User: The target is the bacterial thiamine biosynthesis protein ThiS: METVSVNGNIIEWTEGMTVRDVLNVMKYTFKLLIVDVNGEHVKRDQYDTYKVPKNSEVNVIHLMSGG

The starting design is a 94-residue minibinder: DDEDRELLRRMARQMLRIIIRRAIRRVREEALDEDEARKLVERYIRWMKSVMKEIIEEEFEDAEDDDLYIVMERMIESAEKELESVVEEELRKQ

Co-folded model of the target and the binder:
């Protein structure tokens, strides 16, 4: 089984998997999310097209708003 | 407008705490040398700039507000100095 690490959680990798797919699997629906793949910032308008490499490290950060 | 700048500063400080933690972990766990650590700092600062620019452009109503970009540049400069200092200290422990 090929995998991706998301905030230290191992999930199954599938060919063509995008950052959007990762967020959906993890159920990360917050507005102020910051995503990087192997340290590269992935902008929100790229989520649907950015293909996550197998064995990559995806970090998803929820920035606190409102204080 | 003062609220927007302060919110951006708070987000910048949050990002700095994250990259400090990641940098220390990487230096320690990967036994980075000075050159590798310097490149790591550059990568994290580039990441922070990219994120802050996206925040300004997408979360604030006036993405062309020069004051927000000025805050960004000042926060980035401060963060780079602090990150460099922290990484140098960790290298000395190696």
């Amino acid at each position: 089984m090929e995998t991706v690490s998301v905030n230290g959680n191992i999930i199954e990798w599938t060919e063509g998997m995008t950052v959007r797919d990762v967020l959906n699997v993890m159920k990360y629906t917050f507005k102020l999310l910051i995503v990087d793949v192997n340290g590269e910032h992935v902008k929100r308008d790229q989520y649907d097209t950015y293909k996550v490499p197998k064995n990559s490290e995806v970090n998803v950060i929820h920035l606190m708003s409102g204080g | 407008d003062d609220e927007d700048r302060e919110l951006l500063r708070r987000m910048a400080r949050q990002m700095l705490r994250i990259i400090i933690r990641r940098a220390i972990r990487r230096v320690r766990e990967e036994a980075l040398d000075e050159d590798e650590a310097r490149k790591l700092v550059e990568r994290y600062i580039r990441w922070m700039k990219s994120v802050m620019k996206e925040i300004i452009e997408e979360e604030f109503e006036d993405a062309e507000d020069d004051d927000l970009y000025i805050v960004m540049e000042r926060m980035i400069e401060s963060a780079e100095k602090e990150l460099e200092s922290v990484v140098e200290e960790e290298l000395r422990k190696q």

Where do they meet?

Expert: Two binder helices cover the target's strand residues Ile34, Asp36 and Ile61 and the neighbouring loops. From helix 1, Gln14 meets target Leu63 and Met64, Ile18 rests on Ile61, and Arg22 pairs with Asp36. From helix 2, Trp47 and Val51 cover target Ile34, Ser50 hydrogen-bonds to His41, and Glu54, Glu58 and Glu59 surround Arg44. These structures and every binding effect discussed here are computed, not measured.

User: Can I order Trp47Asn without worrying about losing binding?

Expert: No, predicted binding drops. On helix 2, the tryptophan spans target Ile34, Asp36, His41 and Ile61. With asparagine, the binder has no reliably modelled position, probably because a small polar group cannot cover that surface. The starting design remains the baseline.

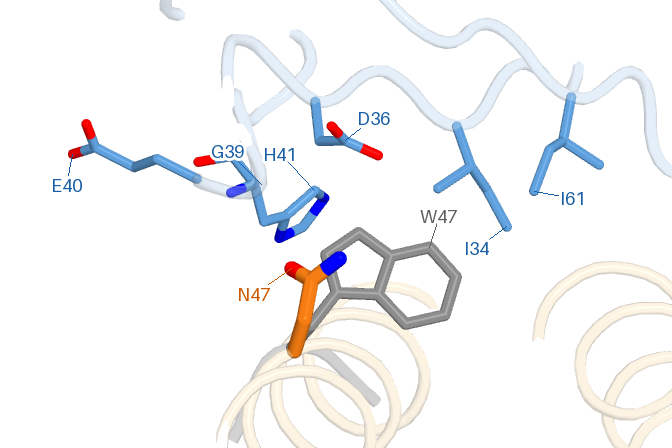
Trp47Asn, with the old side chain gray, the new one orange, and target Ile34, Asp36, His41 and Ile61 among the blue residues. These views use one predicted model apiece and draw its polar contacts as dashes; the description keeps to bonds found in a majority of the models.

User: Does Val51Ala make the binder bind better?

Expert: Yes, modelled binding goes up. Alanine keeps valine's contacts with target Ile34 and His41, and binder Ile55 now reaches Ile34 too. A smaller side chain may let helix 2 settle closer. This becomes the baseline.

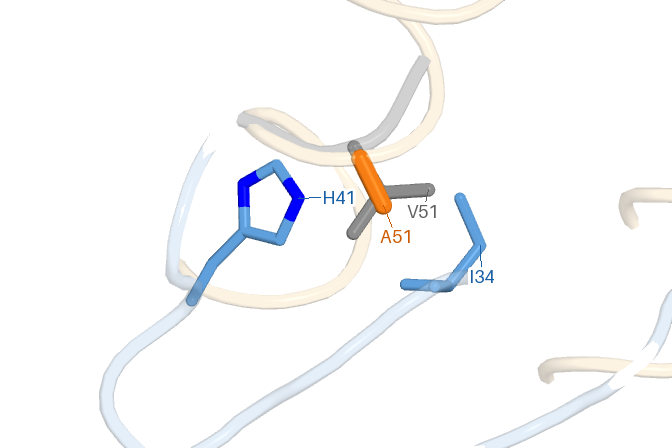
Val51Ala beside target Ile34 and His41.

User: What happens to binding if I introduce Leu7Val/Arg22Gln?

Expert: It is predicted to stay put. On helix 1, position 7 draws back from target Ser65. Position 22 loses its salt bridge to target Asp36 and only grazes Asn7 and Asn59. Binder Arg43 picks up Asp36 instead, which may compensate. Neither mutation is kept.

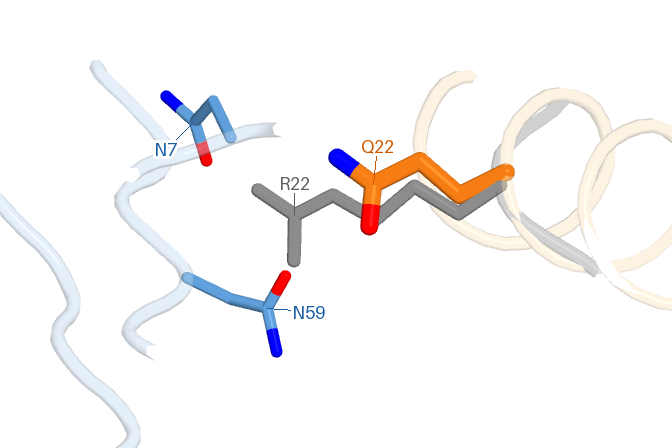
Arg22Gln near target Asn7 and Asn59, with the old binder laid onto the new pose.

User: Classify Arg25Lys/Glu59Gly: enhancing, neutral or detrimental?

Expert: Detrimental in the prediction, so both are dropped. Helix 1 loses Arg25's salt bridge to target Glu57, while helix 2 loses Glu59's contact with target Leu32 and its bridge to Arg44. Glycine also tends to destabilize helices, but this step cannot apportion the blame.

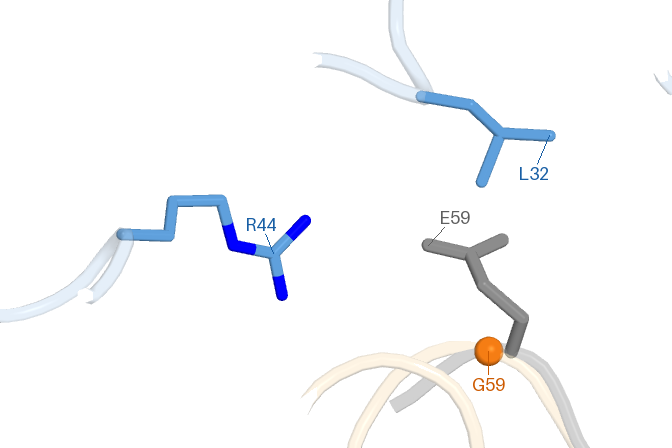
Glu59Gly beside target Leu32 and Arg44.

User: Can I order Arg10Met without losing binding?

Expert: Yes, binding is expected to hold steady. On helix 1, arginine only brushes target Ser65 and Gly67, whereas methionine lies against Ser65 and Gly66. That tail offers little hydrophobic surface, which may be why closer contact earns nothing. Arg10 stays.

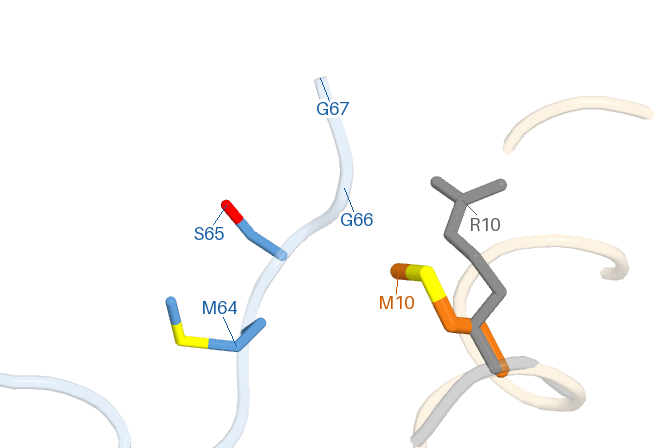
Arg10Met alongside target Met64, Ser65, Gly66 and Gly67.

User: Quick question: does Ala51Leu improve binding?

Expert: No, predicted binding is far worse. Alanine fits against target Ile34 and His41, but leucine leaves no trustworthy bound arrangement. Since alanine also beats valine, space here appears tight, and Ala51 is retained.

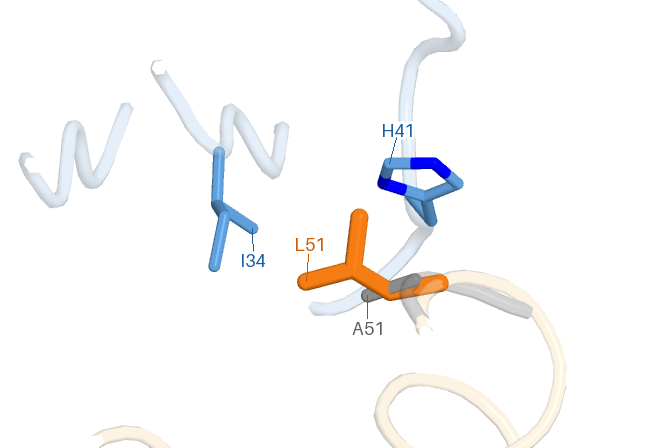
Ala51Leu with target Ile34 and His41.

User: Suppose I introduce Glu54Asp. What happens?

Expert: Computed binding increases, making this the baseline. Both helix 2 residues touch target His41, Lys43 and Arg44 and hydrogen-bond to Arg44's backbone. Aspartate gives up a hydrogen bond to His41 but forms a salt bridge with Arg44, so the shorter acid may place its charge better. Elsewhere, binder Met15 replaces Ile55 against target Ile34, and binder Met11 leaves target Ser65.

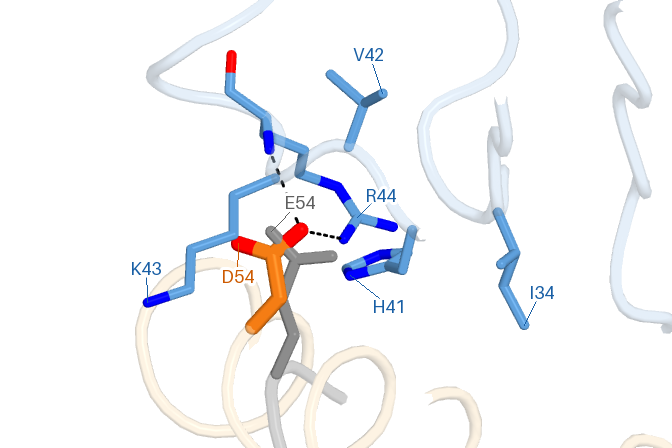
Glu54Asp among target His41, Val42, Lys43 and Arg44.

User: Is Trp47Leu/Ala63Ser enhancing, neutral or detrimental?

Expert: Detrimental, as modelled, and neither is kept. Leucine still touches target Ile34, Asp36 and His41, but lacks tryptophan's reach to Ile61 and its hydrogen bond to Asp36. Binder Arg43 also takes over the Asp36 bridge from Arg22. Binder position 63, in a loop, has no lasting target contact either way, so losing the ring is the likelier cause.

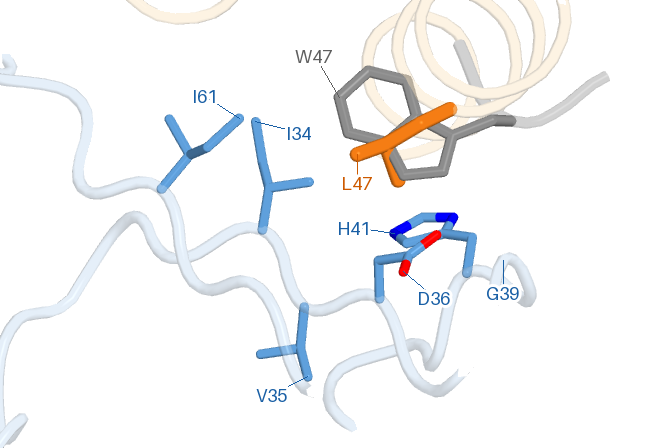
Trp47Leu facing target Ile34, Asp36, His41 and Ile61.

User: Can I order Glu58Asp without sacrificing binding?

Expert: Yes, predicted binding holds steady. On helix 2, glutamate touches target Arg44 but sits near the like-charged Asp45. Aspartate avoids that and bridges to Arg44. The contacts do not explain why this brings no gain, and the baseline is unchanged.

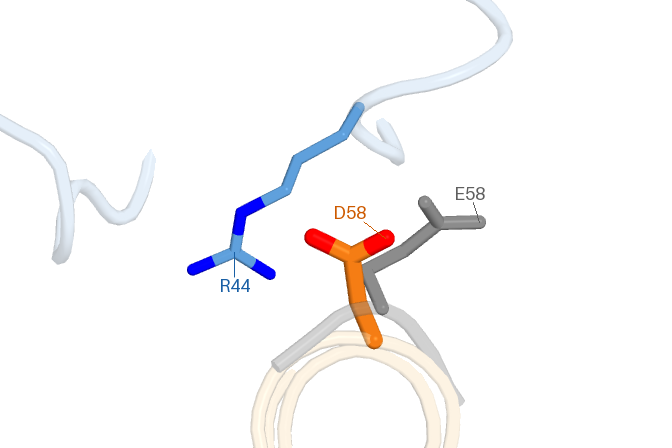
Glu58Asp next to target Arg44.

User: Does Met11Leu/Gln14Asn make it bind better?

Expert: No, modelled binding is much worse, so both are discarded. On helix 1, position 11 keeps target Leu63 but loses Leu32. Gln14 lies against target Leu63 and Met64 and hydrogen-bonds to Met64's backbone, whereas asparagine merely skims Leu63. The shorter amide plausibly cannot reach, though this step does not separate the mutations.

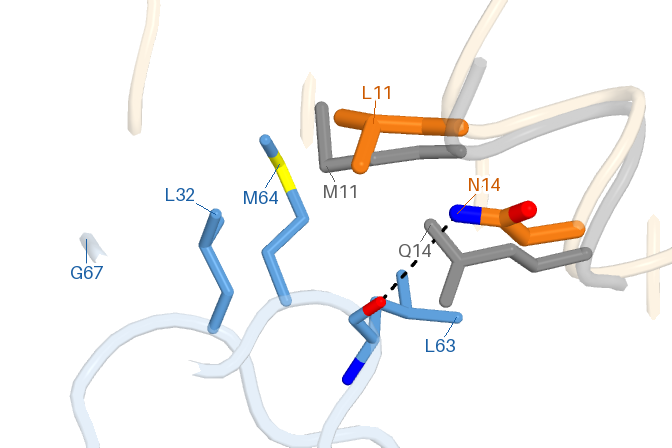
Met11Leu/Gln14Asn with target Leu32, Leu63, Met64 and Gly67.

User: What happens if I introduce Arg43Lys/Glu58His?

Expert: Predicted binding increases, and both helix 2 mutations join the baseline. Arg43 only grazes target Asn38, while lysine rests against Gly39. His58 keeps the contact with target Arg44 without putting a negative charge beside Asp45. Relieved repulsion could help, but Glu58Asp also relieves it without benefit, so neither mutation can take the credit alone.

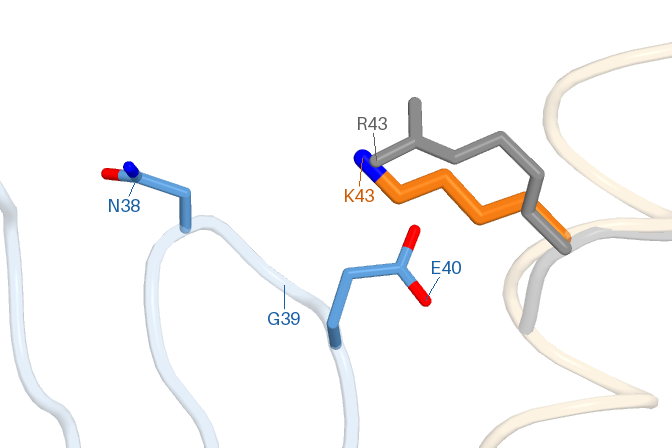
Arg43Lys near target Asn38, Gly39 and Glu40.

User: How would you classify Asp35Glu/Lys39Glu?

Expert: Neutral, by the prediction. Neither helix 2 position holds a contact with the target before or after, which probably explains why the added negative charge matters little. The baseline stands.

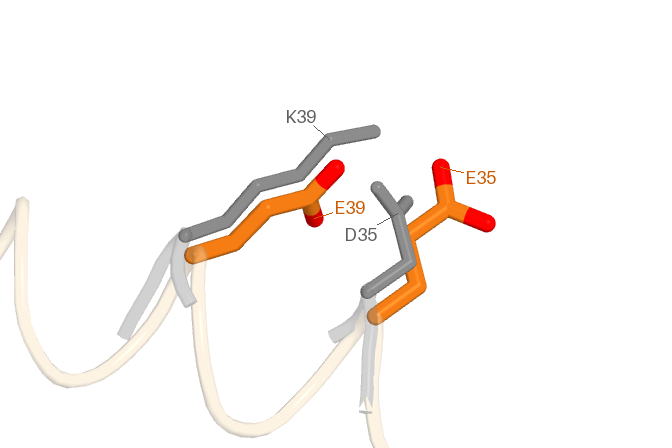
Asp35Glu/Lys39Glu, with no target residue close enough to be drawn.

User: Can I order Arg22Met without worrying about binding?

Expert: No, computed binding drops sharply, so Arg22 stays. Its salt bridge from helix 1 to target Asp36 disappears, and methionine finds no stable partner. Unlike in the step containing Arg22Gln, no replacement bridge forms, perhaps because binder position 43 is now lysine. Asp36 seems to need a positive partner.

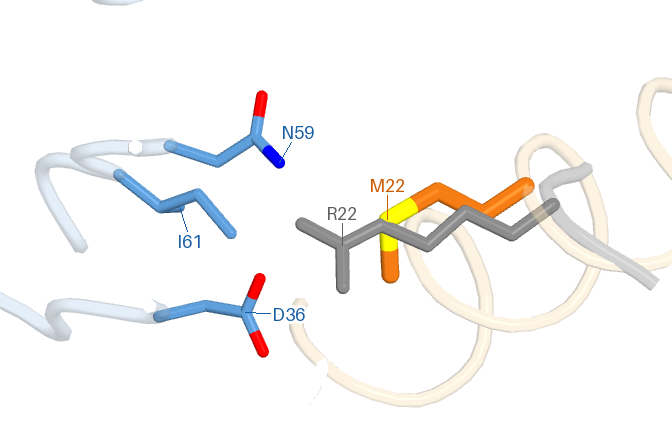
Arg22Met opposite target Asp36, Asn59 and Ile61.

User: Does Met11Leu/Arg26Lys improve binding?

Expert: Yes, predicted binding goes up, and both helix 1 mutations are carried forward. Leucine touches target Leu32 and Leu63, as methionine does, and position 26 has no steady partner in either form. Leucine may fit that hydrophobic patch better, but the contacts do not settle it. This also points to Gln14Asn as the likelier problem in Met11Leu/Gln14Asn.

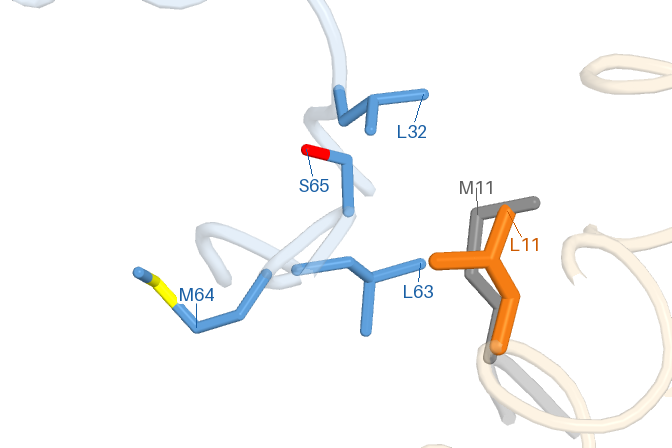
Met11Leu beside target Leu32, Leu63, Met64 and Ser65.

User: If I introduce Leu11Met/His58Gln, what happens?

Expert: Modelled binding decreases, so neither is adopted. Methionine keeps the contacts with target Leu32 and Leu63. Glutamine still touches target Arg44 but lacks the hydrogen bond His58 makes to Asp45 in this baseline. Binder Asp54 also loses its packing and salt bridge with Arg44. Either mutation could be responsible.

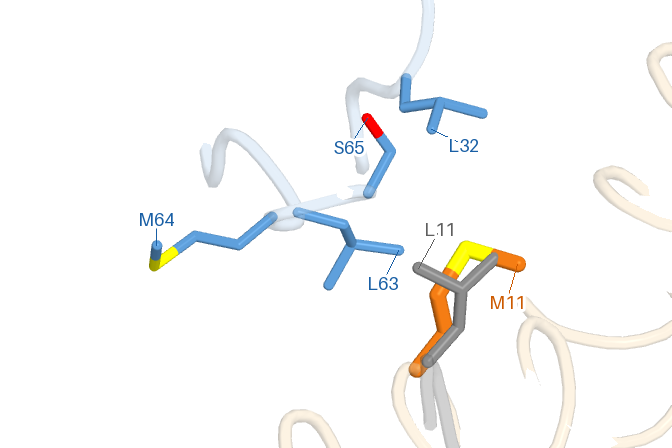
Leu11Met beside target Leu32, Leu63, Met64 and Ser65.

User: Classify Lys53Glu: enhancing, neutral or detrimental?

Expert: Neutral, as computed. On helix 2, lysine has no persistent target contact, while glutamate forms a salt bridge with target Lys43. Such pairs often gain little where water competes for the charges, which may apply here. Lys53 remains.

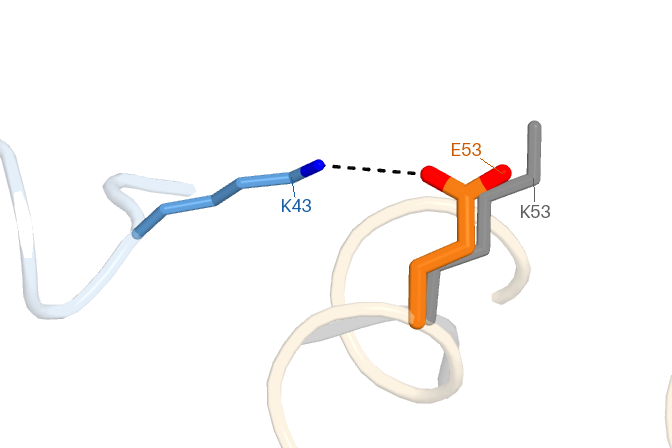
Lys53Glu next to target Lys43.

User: On the current baseline, can I order Arg22Met without losing binding?

Expert: No, predicted binding again falls steeply, and the mutation is rejected. Methionine forfeits the bridge to target Asp36 and makes no lasting contact of its own. Binder Asp54 also loses its bridge to target Arg44, suggesting that the disturbance spreads across the interface.

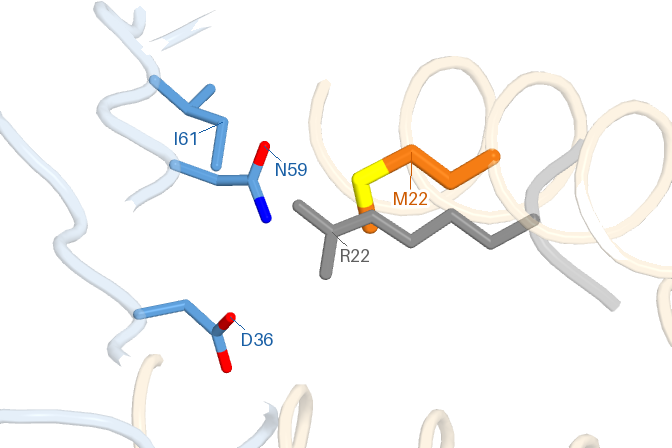
Arg22Met with target Asp36, Asn59 and Ile61.

User: Which design comes out best overall?

Expert: The one carrying Met11Leu/Arg26Lys/Arg43Lys/Val51Ala/Glu54Asp/Glu58His. It is predicted to bind far better than the start, with a confidently modelled interface.

Its sequence is: DDEDRELLRRLARQMLRIIIRRAIRKVREEALDEDEARKLVEKYIRWMKSAMKDIIEHEFEDAEDDDLYIVMERMIESAEKELESVVEEELRKQ

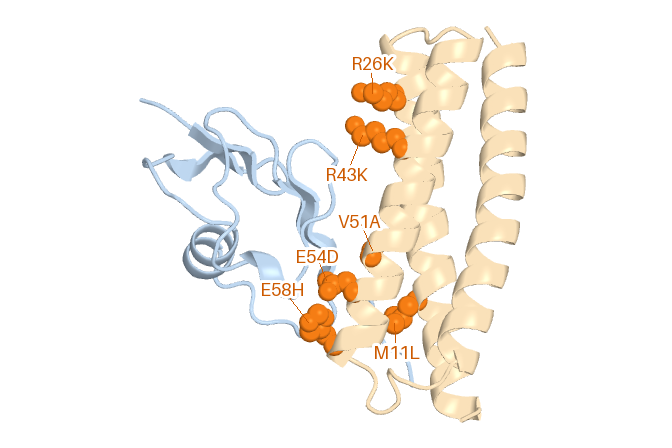
The whole final complex, with the target pale blue, the binder pale orange and side chains that differ from the start as orange spheres.

User: What does this target want from a binder?

Expert: On helix 2, the predictions favor a broad aromatic side chain, Trp47, across target Ile34, Asp36, His41 and Ile61, with a small Ala51 one turn away. They favor a short acid, Asp54, at target Arg44. His58 and Glu59 also meet Arg44, though their support comes from paired mutations.

On helix 1, they favor a positive partner for target Asp36, supplied by Arg22. Less directly, they support Gln14's long amide at the backbone of target Met64, and hydrophobic Leu11 against Leu32 and Leu63. Binder Met15, Ile18 and Ser50 also line the interface, but no step tests them.

The predictions argue against shrinking position 47, adding bulk at 51 or leaving target Asp36 unpaired, and probably against shortening Gln14 or placing glycine at 59. Extra contact with the target's tail or another peripheral salt bridge is not enough, by itself, to raise predicted binding.